How does a nanobody hold on to a surface where oily side chains, charged groups and exposed backbone lie side by side? This site on a bacterial acylphosphatase offers all of them, spread across helices and loops, and a binder has to cover the nonpolar parts without leaving buried polar groups short of partners.

The target sequence is: MCRLIAIVRGRVQGVGYRMFVLEHAQRLGLTGYVRNLPDGEVEVVAEGREEALQSLLTYLHRGPLGAIVREVETYWSEPTGAFDRFFIAR

The starting nanobody (VHH) is: QLQLVESGGGLVQAGGSLRLSCTASGSTFQMGWFRQGPGKEREFVAVIFVGSGATYYVDSVKGRFTISRDNAKNTLYLQMNSLKSEDTAVYYCAARGPGGEPIDYWGKGTRVTVSS

Computed backbone of the complex, before any changes:
Amino acid sequence: MCRLIAIVRGRVQGVGYRMFVLEHAQRLGLTGYVRNLPDGEVEVVAEGREEALQSLLTYLHRGPLGAIVREVETYWSEPTGAFDRFFIAR
Amino acid sequence: QLQLVESGGGLVQAGGSLRLSCTASGSTFQMGWFRQGPGKEREFVAVIFVGSGATYYVDSVKGRFTISRDNAKNTLYLQMNSLKSEDTAVYYCAARGPGGEPIDYWGKGTRVTVSS
């Protein structure tokens, strides 16, 4: 069990990025959240099995059909156990 | 082996309307429309998520274009109203497959020409 924090930069807001992340994270059995940041970035915090988190990271680099993903900055840590589902946060 | 077949392109006068269709041969996670105008890179137009029905548009078409999907026919639509000459482009249907593999599928395109 691991924790992944990702900051996604590019044309990633207003293109369905958060919905894209939600649907893939739920299919992968991950918990956590995705939210828009004020600077136009997207923050993803996910916890689960390392294999599932690596798969999510691959999706984060691709993004939905309307996105241009310029950069995915990642940070790995111990899981907190704070989440019982994956959701879109404010 | 997802196949996408577009139709509905043609010549239309500025201010007119046109409806594009795209039939998918199988299940999709997400479908959308892109376009490539003369001498330009392919650009995002609109996308719909098959499960939730959520839609997103490029700013230049908001209020004029509507993306929708007929679940029974597995067919994606783009209703284009108040067409402008700058909407002239080849329009491509695009899709993401439903599985865990992030594979993009593209149609051959349908040409839309908006005359002034």

All structures and binding effects described here are computed, and none has been measured. Residues are numbered sequentially along each chain, not by an antibody scheme. Each step makes one or more changes to the template, meaning the best binder so far, and is judged against it.

Step 1 changes glycine 32 to tryptophan, and the predicted effect is strongly negative. Binder Gly32 only grazes Leu65 in a target loop, and with tryptophan there the complex cannot be modelled with confidence. A large indole probably has no room where the template has no side chain at all. The starting design remains the template.

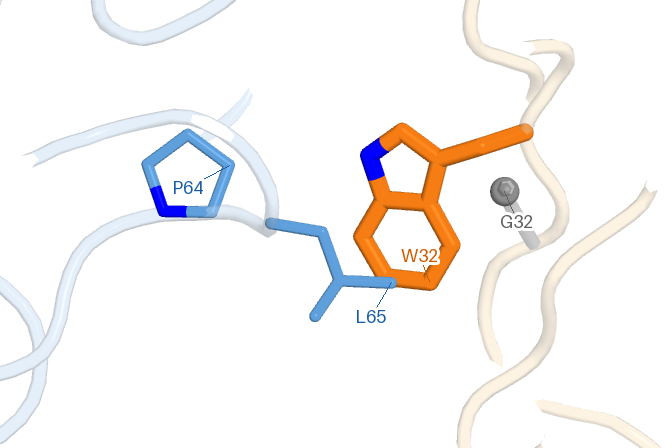
Glycine 32 to tryptophan near target Pro64 and Leu65, with the old residue in gray, the new one in orange and target residues in blue. Dashes in these pictures mark polar contacts in a single prediction; only those that persist from model to model count as bonds in the text.

Step 2, tyrosine 56 to glutamine, is computed to be unfavorable. The binder's tyrosine lies against Val15 and Gly16 in another target loop, while the glutamine variant has no dependable binding geometry. A flat ring plausibly covers this stretch better than a flexible amide can, since a glycine leaves its backbone open to close approach. Tyr56 stays.

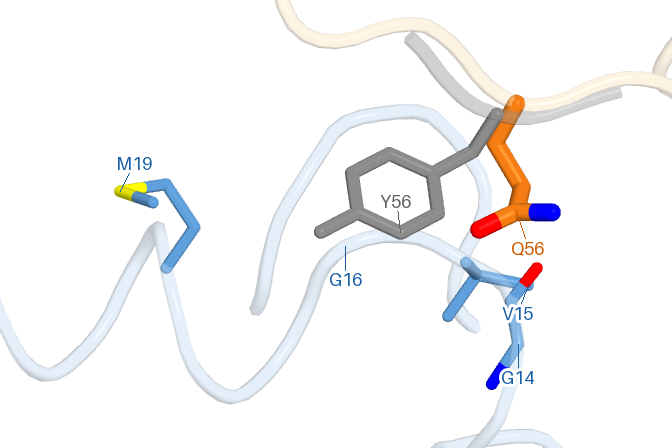
Tyrosine 56 to glutamine, beside target Gly14, Val15, Gly16 and Met19.

Step 3 takes glycine 100 to arginine and is predicted to be neutral. A glancing contact with target Tyr59 gives way to an equally faint one with target Arg62, and the binder shifts. Its Arg96 gains a hydrogen bond to the target Pro64 backbone, and its Gly99 backbone bonds to target Arg62, but its Gln30 and Phe44 lose packing along the target's Pro64 to Gly66 stretch. Gains and losses seem to cancel, and the change is not kept.

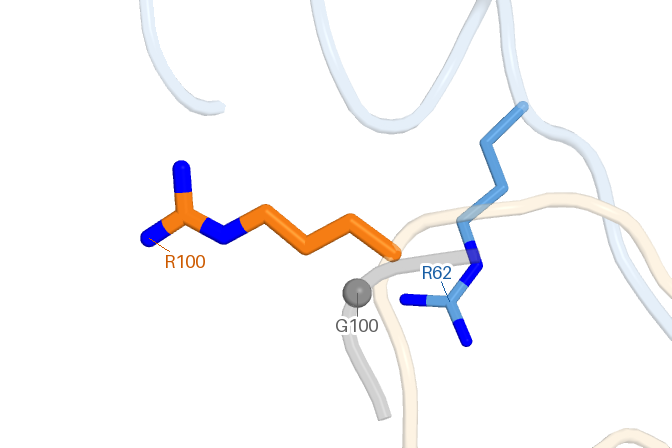
Glycine 100 to arginine near target Arg62, with the old binder laid onto the new pose.

In step 4, arginine 96 to tryptophan is expected to hurt. Although it sits near the like charge of target Arg62, the binder's arginine hydrogen-bonds to the target Gly63 backbone and rests on target Leu65. Tryptophan removes the charge but yields no reliable complex, perhaps because a rigid, bulky ring fits poorly against this loop. The template is unchanged.

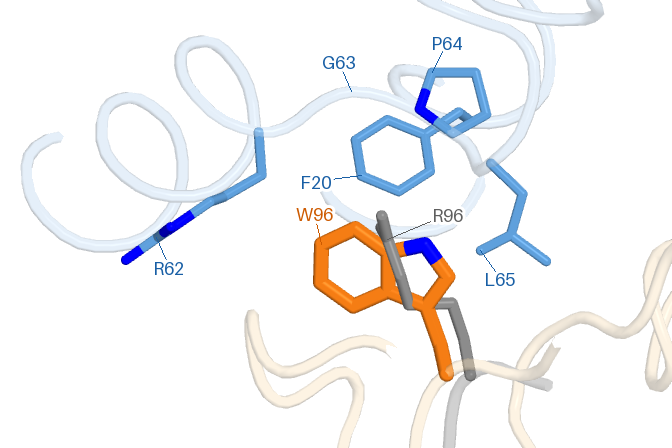
Arginine 96 to tryptophan, with target Phe20 and Arg62 through Leu65.

Step 5 changes glutamine 30 to tyrosine, with a negative predicted effect. Binder Gln30 lies against target Pro64 and Leu65 and hydrogen-bonds to the backbone of the latter. The tyrosine variant cannot be placed with confidence. Its longer, stiffer side chain may be unable to reproduce that pairing of shape and polarity, and Gln30 is retained.

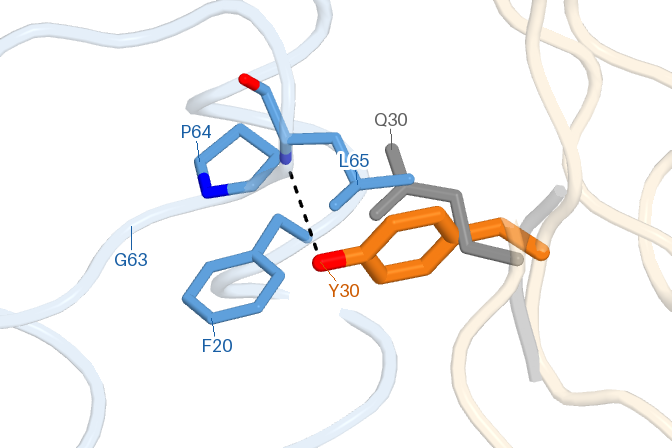
Glutamine 30 to tyrosine, next to target Phe20, Gly63, Pro64 and Leu65.

Step 6 combines glutamine 30 to leucine, methionine 31 to isoleucine, arginine 96 to asparagine and glycine 100 to tryptophan. The set is predicted to be neutral. Binder Leu30 and Asn96 still touch target Pro64 and Leu65, respectively, but neither bonds to the loop backbone, and binder Ile31 makes no lasting contact. Binder Trp100 now reaches target Tyr59. New packing may offset lost hydrogen bonds, though the individual effects cannot be separated. None of these changes is carried forward.

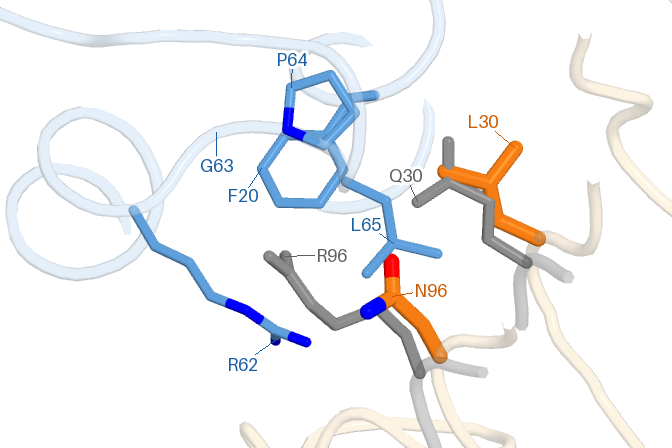
Arginine 96 to asparagine and glutamine 30 to leucine, with target Phe20 and Arg62 through Leu65.

Step 7 brings together phenylalanine 29 to asparagine, glutamine 30 to tyrosine, alanine 54 to phenylalanine and tyrosine 56 to arginine, and is computed to be highly unfavorable. In the template, Phe29 lies on the target helix at Phe20, Glu23 and His24, and Ala54 meets target Met19. The variant has no credible pose. Disturbing contacts with the helix and both loops at once is a likely cause, but no single change can be blamed. The set is dropped.

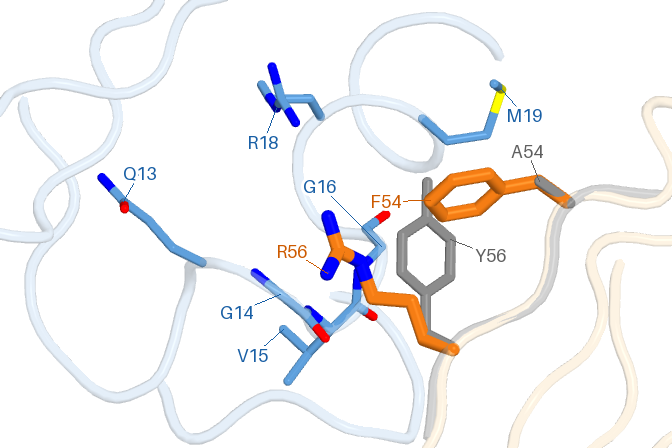
Tyrosine 56 to arginine and alanine 54 to phenylalanine near target Gln13 through Gly16, Arg18 and Met19, with the variant laid onto the earlier design's pose.

For step 8, aspartate 104 to tyrosine, the predicted effect is negative. Binder Asp104 forms a salt bridge with target Arg62, whereas tyrosine leaves the binding mode uncertain. The change both removes a charge and adds a large ring, and this step alone cannot tell which matters. The template stands.

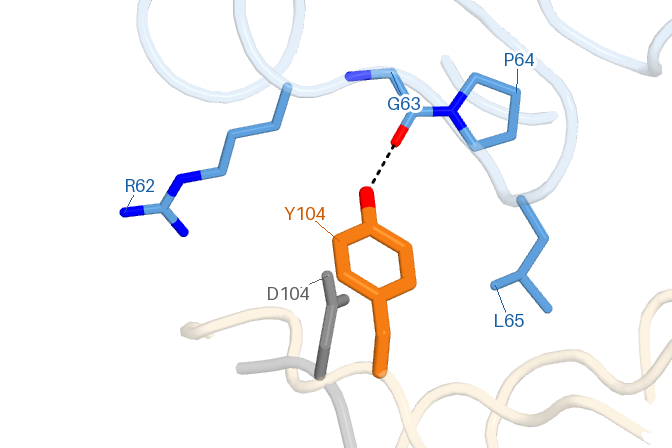
Aspartate 104 to tyrosine, beside target Arg62 through Leu65.

Step 9 changes glycine 32 to alanine, tyrosine 56 to valine, isoleucine 103 to leucine and aspartate 104 to glutamate. Together they are predicted to be deleterious. The template's Gly32 and Ile103 only skim the target, while its Tyr56 covers target Val15 and Gly16 and its Asp104 pairs with target Arg62. No trustworthy pose emerges for the variant. Losing the ring could contribute, as in step 2, but the other changes may too. All are discarded.

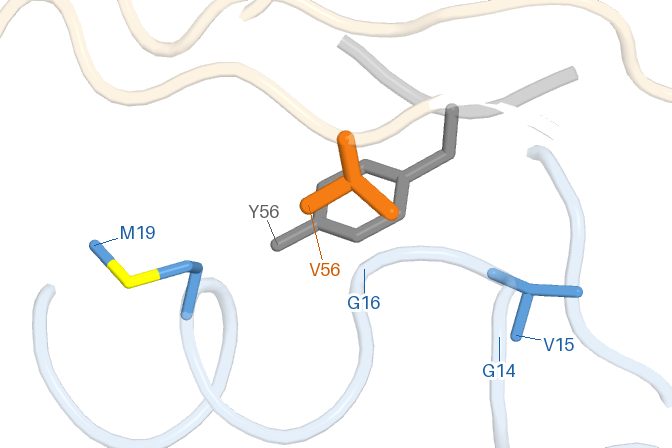
Tyrosine 56 to valine, with target Gly14, Val15, Gly16 and Met19.

Step 10, aspartate 104 to proline, is expected neither to help nor to hurt. Proline gives up the salt bridge to target Arg62 and leans on target Leu65 instead, while that arginine trades a hydrogen bond with the binder's Pro102 backbone for one with its Gly100 backbone. The salt bridge thus looks dispensable, which suggests that bulk or shape is the trouble with tyrosine here. The template keeps aspartate.

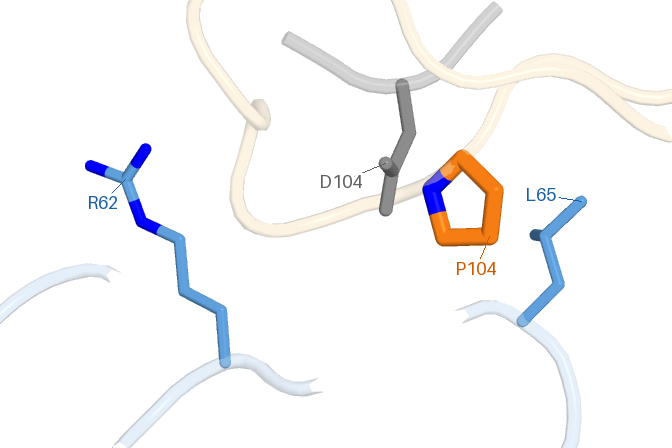
Aspartate 104 to proline, near target Arg62 and Leu65.

Step 11 changes arginine 96 to glutamine and is computed to be favorable. Binder Gln96 preserves the hydrogen bond to the target Gly63 backbone and the contact with target Leu65, and also touches target Pro64. It no longer holds a positive charge near target Arg62. A slim, neutral amide apparently does arginine's useful work without its repulsion or tryptophan's bulk. This variant becomes the template.

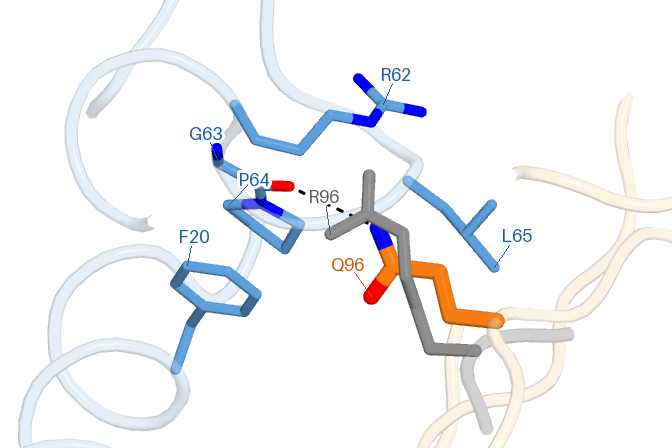
Arginine 96 to glutamine, with target Phe20 and Arg62 through Leu65.

In step 12, glycine 100 to leucine has a positive predicted effect. Where the glycine merely brushes target Arg27 and Tyr59, leucine settles against Tyr59, and binder Phe29 picks up a contact with target Arg27. Covering the tyrosine with a nonpolar side chain is a reasonable explanation, since the arginine of step 3 makes no such contact and brings no gain. Leu100 joins Gln96 in the template.

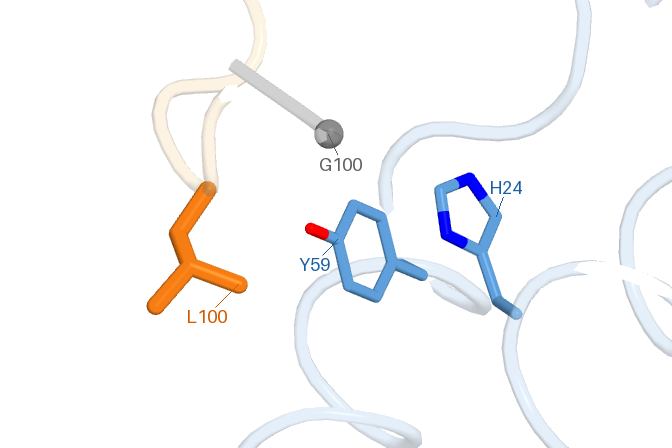
Glycine 100 to leucine, beside target His24 and Tyr59.

Step 13 combines glutamine 30 to glutamate, threonine 55 to valine, alanine 95 to leucine and aspartate 104 to arginine, and is predicted to be strongly beneficial. Binder Glu30 keeps glutamine's packing and its hydrogen bond to the target Leu65 backbone. Binder Val55 and Leu95 make only marginal contact, with target Met19 and Leu65 respectively. Binder Arg104 lies on target Leu65, as the template's aspartate does, but replaces the salt bridge with a like charge near target Arg62.

Elsewhere, binder Phe44 moves from target Gly66 to Val15, binder Tyr56 extends to target Gly14 and binder Leu100 to target Ser55, while binder Val47 and Ala54 lose contacts. The gain may reflect this wider resettling, and this step cannot assign it to any one change. The whole set enters the template.

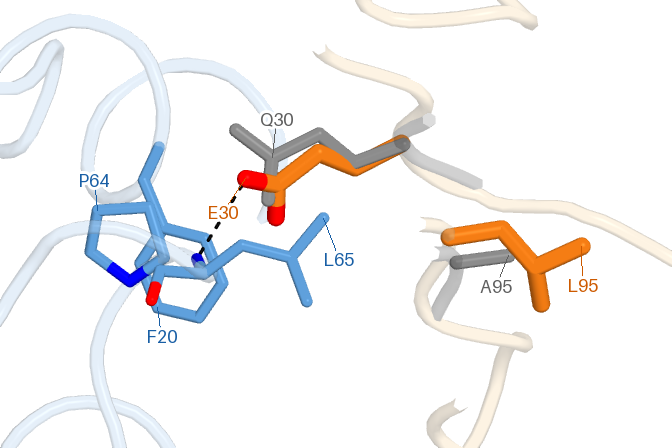
Glutamine 30 to glutamate and alanine 95 to leucine, with target Phe20, Pro64 and Leu65.

Step 14 returns arginine 104 to aspartate, and the predicted effect is strongly negative. The salt bridge with target Arg62 comes back, packing against target Leu65 persists, and the binder backbone gains hydrogen bonds to target Tyr59 and Arg62. These contacts do not explain the result. The reversal does isolate position 104, showing that the predictions much prefer arginine to aspartate in this template despite the neighboring positive charge. Arg104 stays.

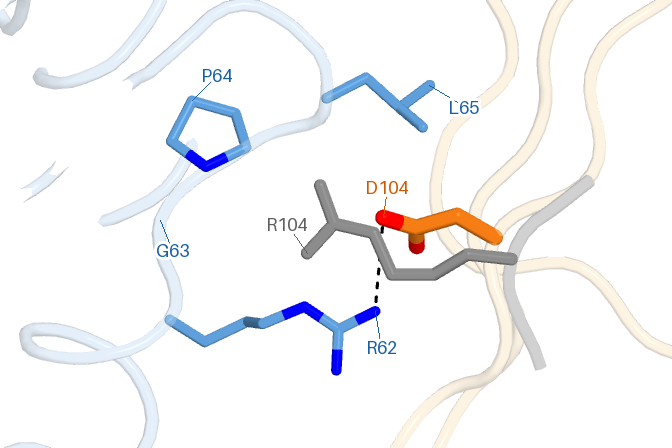
Arginine 104 to aspartate, next to target Arg62 through Leu65.

Step 15 changes phenylalanine 49 to tyrosine, alanine 94 to phenylalanine, glutamine 96 to leucine and leucine 100 to tryptophan. The combination is expected to hurt badly. The template's Phe49 covers target Met19, Phe20 and Glu23, its Ala94 and Gln96 flank target Leu65, and its Leu100 fits against target Ser55, Thr58 and Tyr59. The variant finds no convincing placement. Crowding by larger side chains could be responsible, as could leucine's inability to bond to the target Gly63 backbone. Nothing is kept.

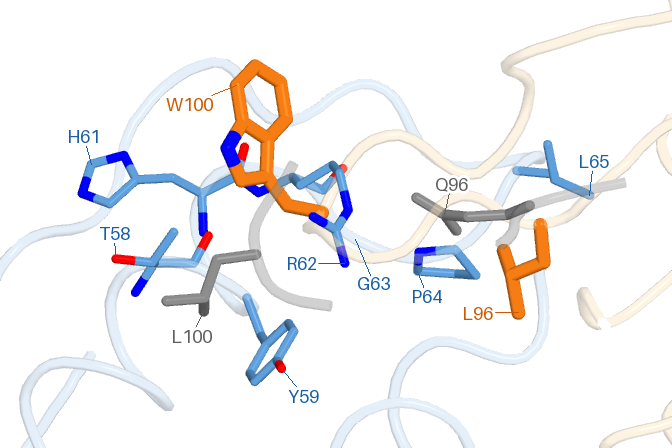
Leucine 100 to tryptophan and glutamine 96 to leucine near target Thr58, Tyr59 and His61 through Leu65, with the variant laid onto the earlier design's pose.

Step 16, phenylalanine 29 to leucine, is computed to be very unfavorable. The ring spans target Phe20, Glu23 and His24, whereas leucine loses the first and scarcely reaches the others. Binder Leu100 also parts from target Ser55 and Thr58, and contacts gained elsewhere do not compensate. Hydrophobicity alone seems insufficient without the ring's breadth, and the template keeps Phe29.

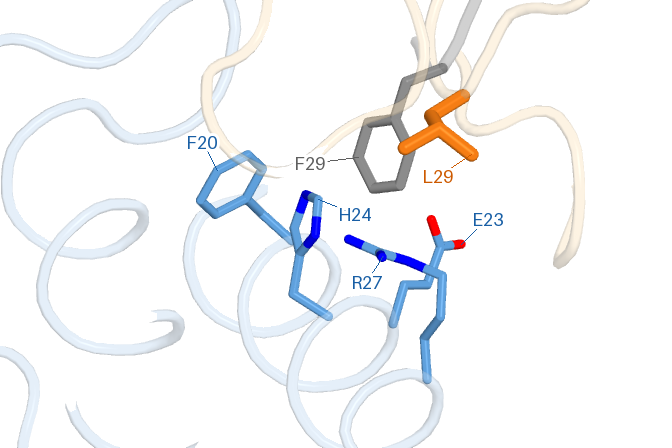
Phenylalanine 29 to leucine, with target Phe20, Glu23, His24 and Arg27.

Step 17 takes phenylalanine 29 to tyrosine and is predicted to be strongly deleterious. Tyrosine touches and hydrogen-bonds to target His24 but no longer lies on target Phe20 or Glu23. Binder Glu30 gains a salt bridge with target Arg62, while binder Tyr56, Ala94 and Leu100 each lose some packing. The hydroxyl probably displaces the ring, so that tyrosine, like leucine, fails to cover the helix. The change is rejected.

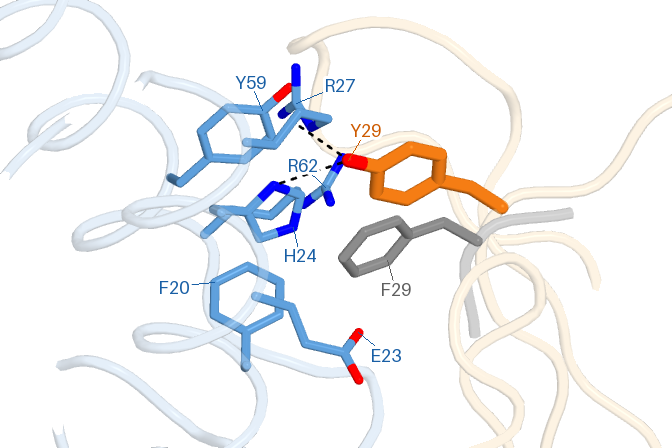
Phenylalanine 29 to tyrosine, among target Phe20, Glu23, His24, Arg27, Tyr59 and Arg62.

In step 18, valine 55 to isoleucine has a large negative predicted effect. Valine just brushes target Met19, and isoleucine has no consistent target contact. Binder Ala54 regains target Met19, but binder Phe49 loses target Glu23 and binder Tyr56 loses target Gly14. The extra carbon may nudge its neighbors, though such modest shifts hardly account for the size of the effect. Val55 is retained.

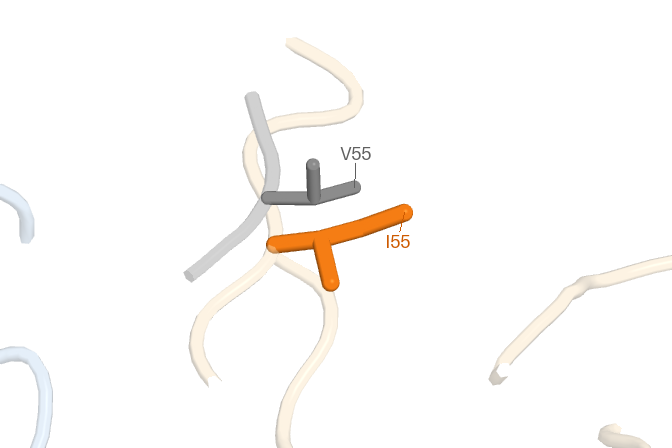
Valine 55 to isoleucine, with no target residue near enough to be drawn.

The best design overall is the template from step 13. It carries Glu30, Val55, Leu95, Gln96, Leu100 and Arg104, is computed to be far more favorable than the start, and has a confidently modelled interface.

Its sequence is: QLQLVESGGGLVQAGGSLRLSCTASGSTFEMGWFRQGPGKEREFVAVIFVGSGAVYYVDSVKGRFTISRDNAKNTLYLQMNSLKSEDTAVYYCALQGPGLEPIRYWGKGTRVTVSS

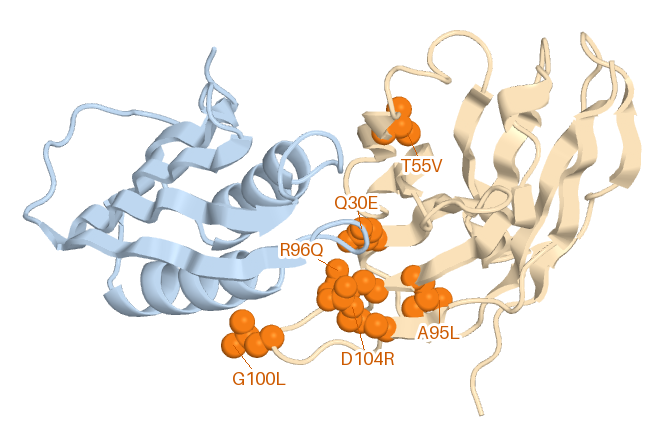
The whole final complex, with the target in pale blue, the binder in pale orange and the side chains that differ from the start as orange spheres.

Against this target, the predictions favor aromatic cover for the helix running through Met19 to His24 and for the loop at Gly14 to Gly16. Binder position 29 wants phenylalanine, with neither leucine nor tyrosine a substitute. Binder Phe49 lies on the same helix, where binder Ser52 hydrogen-bonds to target Glu23. On the loop, the binder's Tyr56 is preferred to glutamine, with its Phe44 alongside. Leucine at binder position 100 extends the nonpolar contact to the target helix bearing Tyr59.

Around target Leu65, which binder Phe34 and Ala94 help enclose, the predictions favor slender polar side chains that both pack and bond to the loop backbone: glutamine at binder position 96, and glutamate or glutamine at 30. In the final background they also favor arginine over aspartate at binder position 104 and valine over isoleucine at 55, for reasons the contacts leave unclear. They argue against large rings at binder positions 30, 32, 96 and 104, and against assuming that an added salt bridge or hydrogen bond makes a better design.